# Substitutions in a nanobody designed against RelE

The target is the bacterial addiction module toxin RelE: MDWDVNFTYEGKEDLEKLSGEVRERVFNKIVWLKNNFGQIVSLPLSNEWRGFFKLRVGDWRVIYDIDNKLKEITIHRIDKRDKVYKRK

The starting binder is a nanobody: EVQLVESGGGVVQPGGSLRLSCAASGFTFSRSAMYWYRQAAGIERELIATIISNGVAMYVDSVKGRFTISRDNSENTMYLQMNSLRAEDTGLYYCARFDSYNLNEVYWGQGTLVTVSS

Co-folded model of the target and the binder:
């Protein structure tokens, strides 16, 4: 059974702001997560992101949570290590 | 209109090879990641390989080293070279493209049947 993937408006904006190459890599990794969820190691977050996970894509991370009952993955943010990306 | 048409399936003995093709139209193929799925009887479709626009590929472990995905952006065509085929590779093979804005919307081809039997 496939998991549904939804984006918050912030997550969607983050995806759309990525360069074409980075956006494609992130998009592809989210597809992989969706199709292989039970076999992918989820990296939990802490503090203000408690209950969320990260998916690493090169220097970028995708912050998501899950709803096991609905089989839904929600993408909340896509960012690079604390805005280091903006200096490049 | 998005269209995906698979071809190249057939019957082959274990250890044999097949090359599948996926002809694509109705979207900017050269800027899209493309996907191969397969479906054995009684099982949900499973993702087996993906290729992004610049040719970088990923594979599930069960096909890694035996299957090679490739693309020709000038011909809007993706390929799957399948070597060292095994009985468990039998199934219907689909190419797929995800909608750019809704990952829950997938465009499928009709599928091409691969049968590996002695």
């Amino acid at each position: 059974m496939d998991w549904d993937v939804n984006f918050t408006y912030e997550g969607k904006e983050d995806l759309e702001k990525l360069s074409g190459e980075v956006r494609e890599r992130v998009f592809n990794k989210i597809v992989w997560l969706k199709n292989n969820f039970g076999q992918i190691v989820s990296l939990p977050l802490s503090n203000e992101w408690r209950g969320f996970f990260k998916l690493r894509v090169g220097d970028w991370r995708v912050i998501y949570d899950i709803d096991n009952k609905l089989k839904e993955i929600t993408i909340h943010r896509i960012d690079k290590r604390d805005k280091v990306y903006k200096r490049k | 209109e998005v269209q995906l048409v698979e071809s190249g399936g057939g019957v082959v003995q274990p250890g044999g090879s097949l090359r599948l093709s996926c002809a694509a139209s109705g979207f900017t193929f050269s800027r899209s990641a493309m996907y191969w799925y397969r479906q054995a009887a009684g099982i949900e479709r499973e993702l087996i390989a993906t290729i992004i626009s610049n040719g970088v590929a990923m594979y599930v472990d069960s096909v890694k080293g035996r299957f090679t995905i490739s693309r020709d952006n000038s011909e809007n065509t993706m390929y799957l070279q399948m070597n060292s085929l095994r009985a468990e590779d039998t199934g219907l093979y689909y190419c797929a493209r995800f909608d750019s804005y809704n990952l829950n919307e997938v465009y499928w081809g009709q599928g091409t049947l691969v049968t590996v039997s002695s």

Numbering runs sequentially along each chain, not by an antibody scheme. The site centres on a RelE helix bearing Glu24, Phe27, Asn28, Val31, Trp32 and Asn35, which meets the binder's framework and its three variable loops, CDR1 to CDR3. CDR3 also reaches a target strand carrying Asp4, Val5 and Phe7.

All structures and substitution effects here are computed, not measured. Each candidate is compared with the parent sequence, the best design up to that point.

## S100E

Q: Is the S100E candidate predicted to be a poorer binder than the parent sequence?

A: No, a better one, and S100E is carried forward. In CDR3, Ser100 grazes target Arg23 and Phe27, while Glu100 grazes only Phe27. A negative charge may suit the neighbourhood of Arg23, but these contacts do not explain the gain.

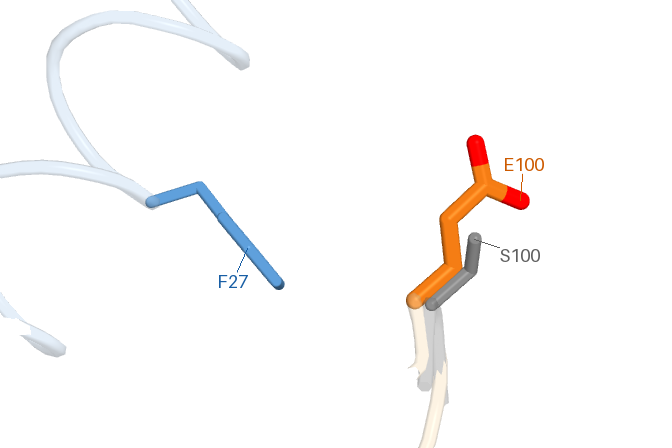
S100E beside target Phe27, with the old side chain gray, the new one orange and the target blue. Each close-up shows one of several predicted models, with close polar atoms joined by dashes; the text counts only contacts that most of the models share.

## D99L

Q: What is the predicted consequence of D99L for target engagement?

A: Probably no change, so the parent sequence stays. CDR3 Asp99 brushes target Phe27, whereas leucine finds no lasting contact. Binder Thr50 and Tyr101 gain packing against target Asn28 and Arg23, respectively. However, binder Asn104 releases the target strand, and binder Glu44 nears the similarly charged target Asp2. These effects may cancel.

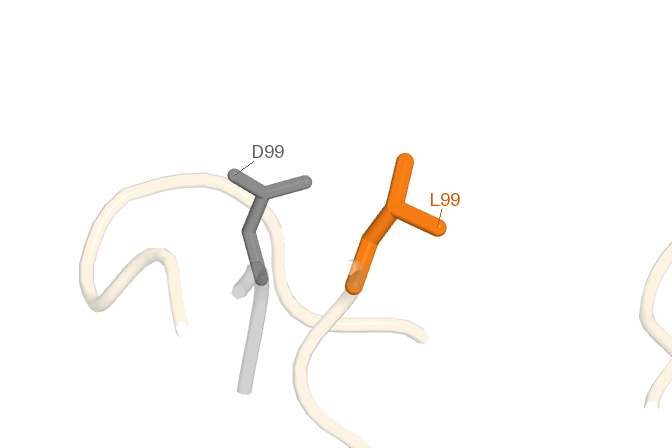
D99L, with no target residue near enough to draw.

## Y101E

Q: Is Y101E expected to be affinity-enhancing, affinity-reducing or neutral?

A: Neutral, and it is not kept. CDR3 Tyr101 only skims target Lys12. Glutamate forms a salt bridge with that lysine but also lies near target Glu16, so repulsion may offset the attraction.

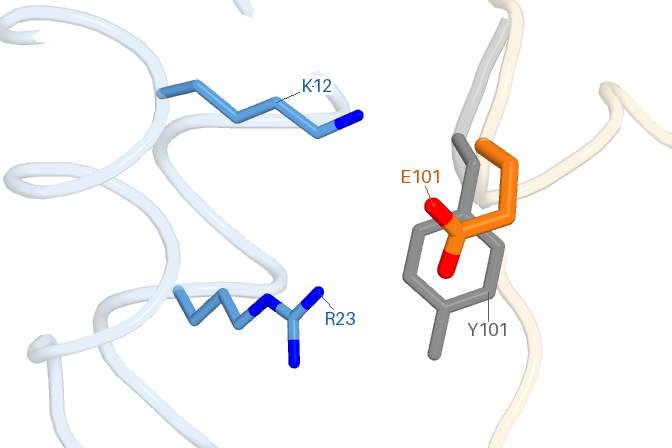
Y101E with target Lys12 and Arg23.

## I52F

Q: Is the I52F candidate modelled as a poorer binder than the parent sequence?

A: No, an equivalent one, so isoleucine stays. In CDR2, Ile52 rests against target Glu24 and Asn28, and phenylalanine extends to Arg25 as well. Binder Ala33 and Thr50 also gain contacts, yet the added contact brings no predicted advantage.

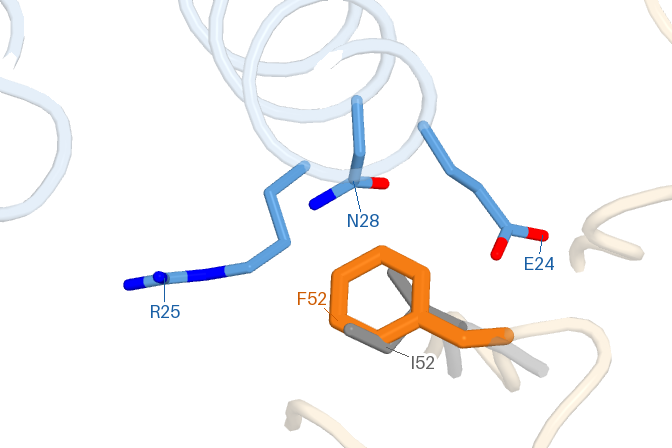
I52F with target Glu24, Arg25 and Asn28.

## N104I

Q: How is N104I predicted to affect target engagement?

A: Probably far weaker engagement, and it is dropped. CDR3 Asn104 lies against target Asp4 and hydrogen-bonds to the backbone of Val5. With isoleucine, the binder cannot be placed reliably. A branched hydrocarbon side chain cannot form that hydrogen bond, which may contribute.

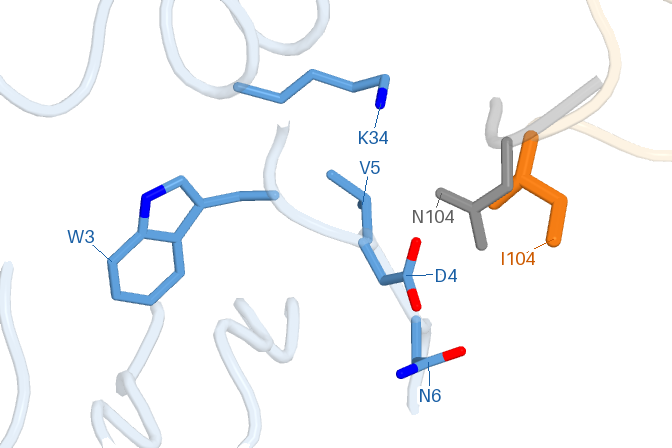
N104I laid onto the parent pose, near target Asp4, Val5 and Lys34.

## N104Y

Q: Does N104Y class as affinity-enhancing, affinity-reducing or neutral in the prediction?

A: Neutral, and the parent sequence stays. The binder adopts a different pose, however. In place of the asparagine's contacts with target Asp4 and Val5, Tyr104 meets target Glu48 and Tyr85 and hydrogen-bonds to Arg61. The tie therefore does not show that tyrosine fits the original site.

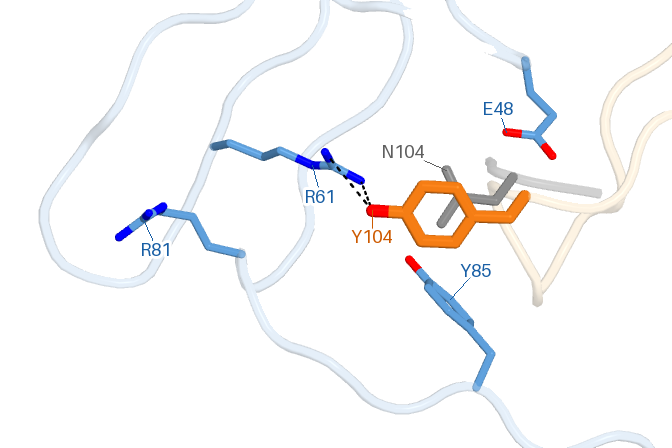
N104Y with the old binder laid onto the new pose, near target Glu48, Arg61 and Tyr85.

## L103Y

Q: Is the L103Y candidate expected to bind more poorly than the parent sequence?

A: Yes, far more poorly, so leucine stays. CDR3 Leu103 sits in a hydrophobic patch formed by target Val5, Phe7, Phe27, Ile30 and Val31. Tyrosine yields no dependable binding arrangement, perhaps because its large ring fits badly between strand and helix.

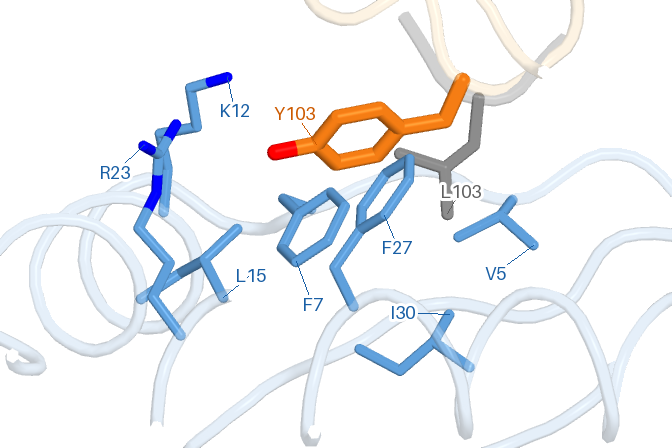
L103Y with target Val5, Phe7, Phe27 and Ile30.

## I52L

Q: What does the prediction say about target engagement after I52L?

A: Probably stronger engagement, and I52L joins the parent sequence. Leucine keeps the isoleucine's contacts with target Glu24 and Asn28, while binder Thr50 gains packing against target Asn28 and a hydrogen bond to Trp32. Those Thr50 gains also accompany I52F, so they are not a sufficient explanation. Leucine's branch, farther from the backbone, may simply fit better.

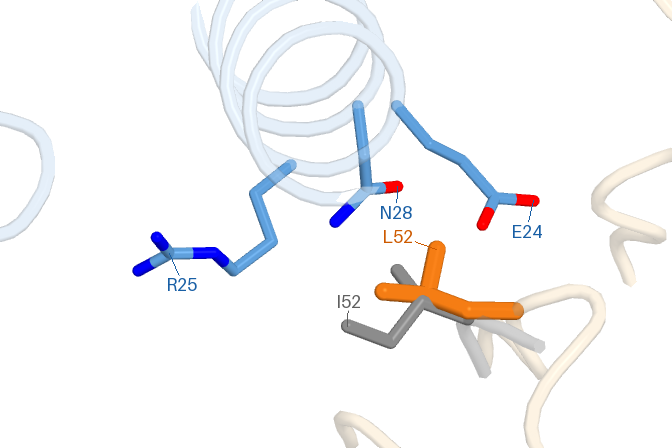
I52L with target Glu24, Arg25 and Asn28.

## A33N

Q: Is A33N computed to enhance affinity, reduce it or be neutral?

A: Neutral, so alanine stays. CDR1 Ala33 hydrogen-bonds through its backbone to target Glu24, whereas asparagine bonds to the backbone of Glu24. Binder Leu52 loses its packing there, Ser53 loses its backbone bond to the same residue, and Leu103 parts from target Val5. The new bond seems only to replace other contacts.

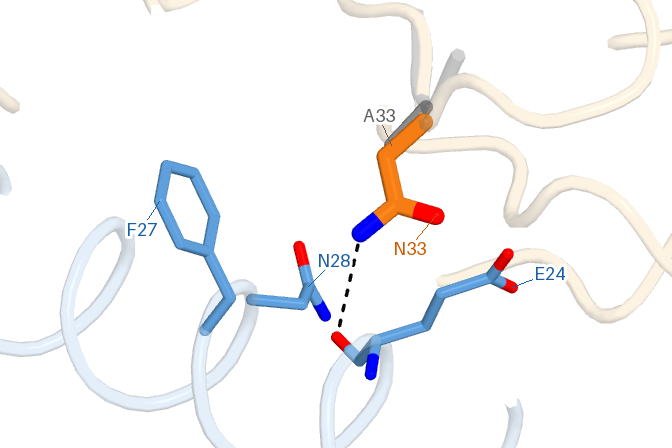
A33N with target Glu24, Phe27 and Asn28.

## L103Y with Leu52 present

Q: Is L103Y predicted to give a poorer binder now that the parent sequence carries I52L?

A: Yes, a poorer one, and it is dropped. Tyr103 keeps target Phe7 and Phe27 and reaches Leu15, but gives up the leucine's contacts with Val5, Ile30 and Val31. The ring appears to cover this patch less well.

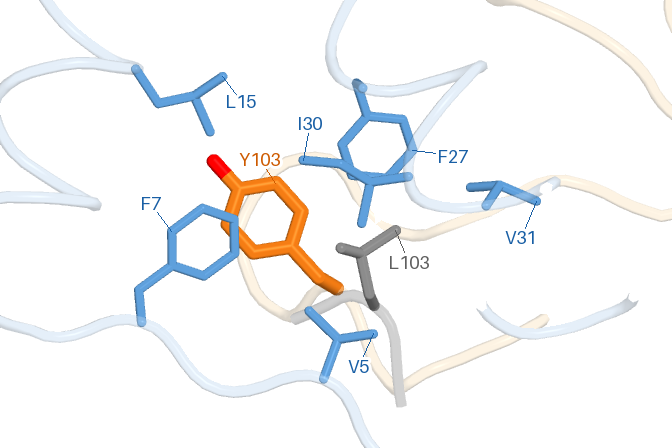
L103Y with target Phe7, Leu15, Phe27 and Ile30.

## N54H

Q: What consequence is expected from N54H for target engagement?

A: Probably no change, and it is not kept. CDR2 Asn54 makes only glancing contact with target Glu21, and histidine has no consistent partner. This position seems peripheral, with little to lose.

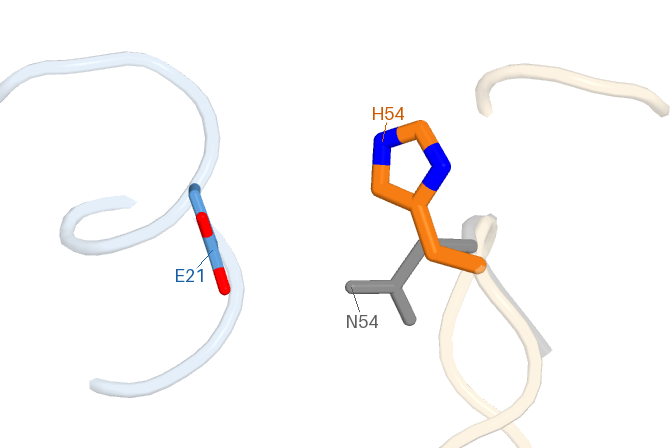
N54H with target Glu21.

## Y35S

Q: Is Y35S predicted to be affinity-enhancing, affinity-reducing or neutral?

A: Affinity-reducing, so tyrosine stays. CDR1 Tyr35 hydrogen-bonds to target Asn28 and leans on Val31. Serine retains a hydroxyl but is apparently too short to reach either, and binder Thr50 loses its hold on Asn28 too. New contacts from binder Leu52 to target Arg25 and binder Asn54 to target Glu21 do not compensate.

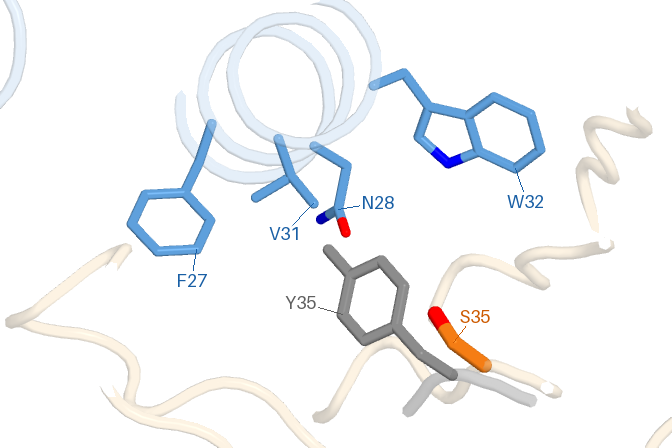
Y35S with target Phe27, Asn28, Val31 and Trp32.

## N104Y with Leu52 present

Q: Is the N104Y candidate modelled as a poorer binder than the present parent sequence?

A: Yes, a far poorer one, and it is dropped. Tyr104 loses the asparagine's contacts with target Asp4 and Val5 and finds no stable replacement. The pose shifts, separating binder Thr50 from target Asn28 and binder Leu103 from target Val31. Asparagine may thus help anchor the original pose, since the earlier neutral result involves a different one.

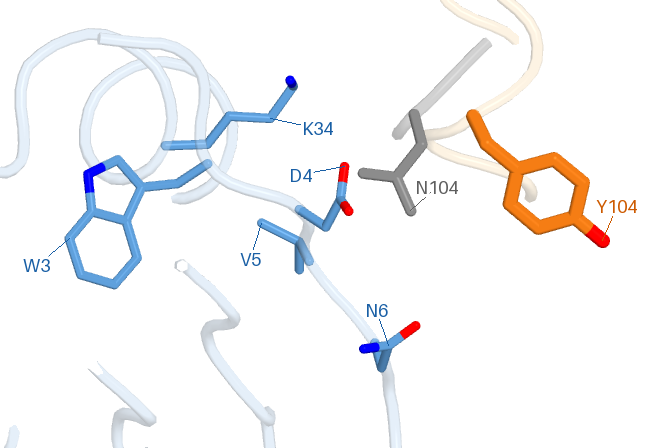
N104Y with target Asp4, Val5 and Lys34.

## Y35K

Q: What is Y35K predicted to do to target engagement?

A: Probably weaken it greatly, so the parent sequence stays. Tyr35 meets target Asn28 and Val31, but the lysine candidate has no trustworthy placement. A flexible, charged chain is plausibly a poor substitute for a ring lying against hydrophobic valine.

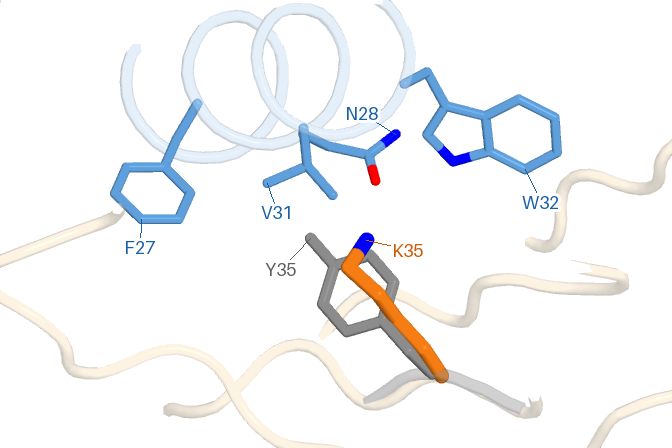
Y35K laid onto the parent pose, near target Asn28 and Val31.

## L52Y

Q: Does the prediction class L52Y as affinity-enhancing, affinity-reducing or neutral?

A: Strongly affinity-reducing, and it is not kept. Leu52 fits against target Glu24 and Asn28, while tyrosine leaves the complex uncertain. Phenylalanine is tolerated in an earlier parent sequence, so a ring alone is unlikely to be the cause. The added hydroxyl may be hard to accommodate.

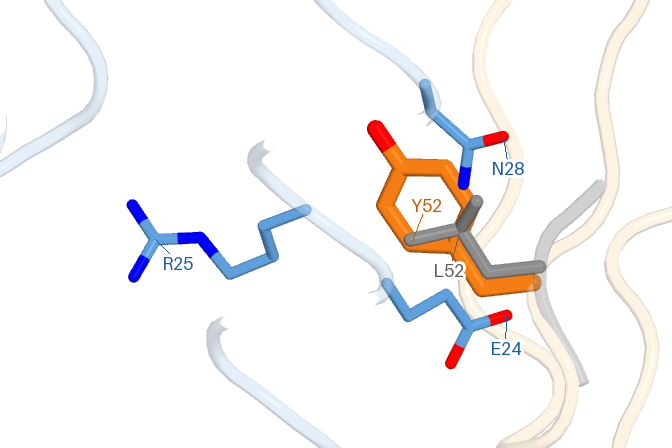
L52Y with target Glu24, Arg25 and Asn28.

## L103W

Q: Is the L103W candidate expected to be a poorer binder than the parent sequence?

A: Yes, a poorer one, so leucine stays. Trp103 retains target Phe7, Phe27 and Ile30 and adds Leu15, but loses Val5 and Val31. As with tyrosine, a bulky ring seems ill shaped for this hydrophobic patch.

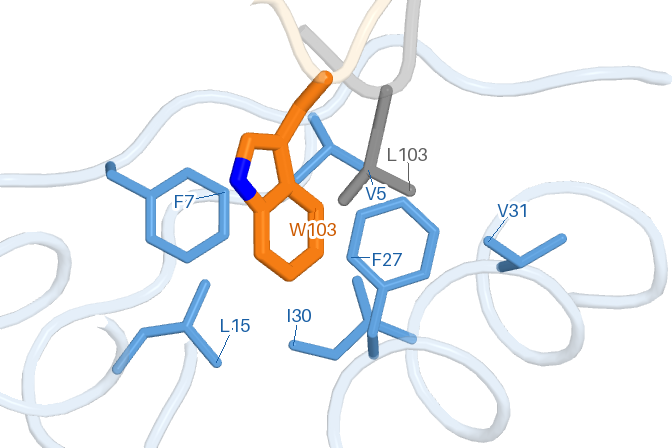
L103W with target Phe7, Leu15, Phe27 and Ile30.

## T50Y

Q: How is target engagement expected to respond to T50Y?

A: Probably with a large loss, and the candidate is dropped. CDR2 Thr50 both hydrogen-bonds to and nestles against target Asn28 and Trp32. No convincing complex emerges with tyrosine, which may be too long for a place where the two proteins approach so closely.

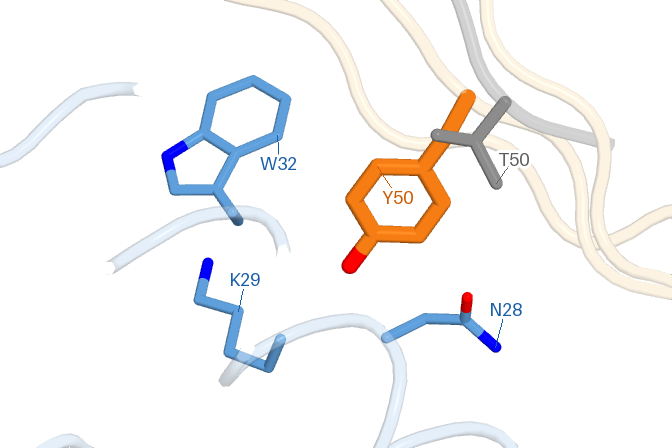
T50Y with target Asn28, Lys29 and Trp32.

## L103P

Q: Is L103P modelled as affinity-enhancing, affinity-reducing or neutral?

A: Affinity-enhancing, and it is carried forward. Proline keeps the leucine's contacts with target Val5, Phe7, Phe27 and Ile30, losing only Val31. Binder Glu100 gains a salt bridge to target Arg23, and binder Tyr101 settles against target Leu15. Compact, nonpolar proline restricts the backbone and may hold CDR3 in a shape that helps these neighbours engage.

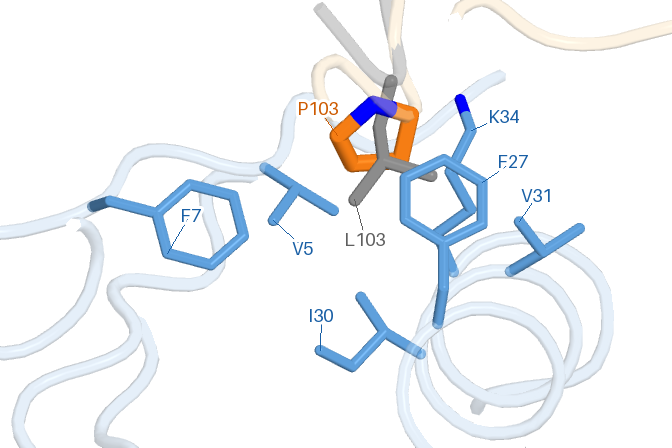
L103P with target Val5, Phe7, Phe27 and Ile30.

## The resulting design

The best design overall combines S100E, I52L and L103P: EVQLVESGGGVVQPGGSLRLSCAASGFTFSRSAMYWYRQAAGIERELIATILSNGVAMYVDSVKGRFTISRDNSENTMYLQMNSLRAEDTGLYYCARFDEYNPNEVYWGQGTLVTVSS

It is predicted to bind far better than the starting nanobody, with moderate confidence in the modelled interface.

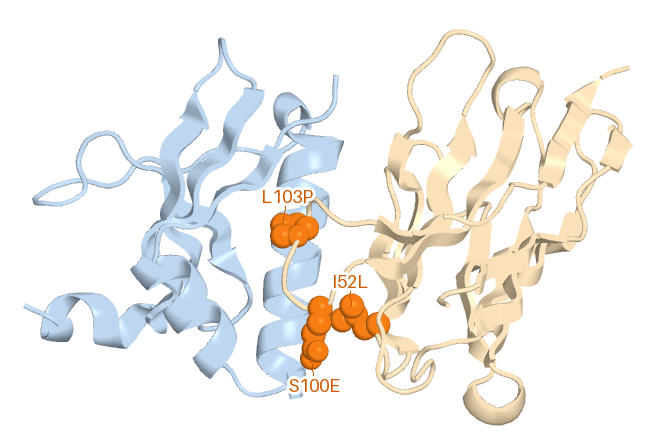
The final complex, with RelE pale blue, the binder pale orange and the side chains changed by I52L, S100E and L103P as orange spheres.

## What RelE wants from a binder

Along the target helix, the predictions favor binder Tyr35 and a small, polar Thr50, each combining packing with a hydrogen bond to target Asn28. Leucine is the preferred residue tried at binder position 52, against target Glu24 and Asn28. Binder Tyr37, Leu47, Met58, Val60 and Phe98 cover more of the helix, though no candidate tests them.

In CDR3, the predictions favor a compact, nonpolar residue at 103, with proline ahead of leucine, and asparagine at 104 to bond with the backbone of target Val5. Glutamate is preferred to serine at 100, where it pairs with target Arg23 in the final model.

They disfavor large aromatics at binder position 103, tyrosine at 50 or 52, serine or lysine at 35, and isoleucine or tyrosine at 104 in this pose. The substitutions tried at 33, 54, 99 and 101 make little difference. Overall, the predictions favor close fit and well-placed hydrogen bonds over added bulk.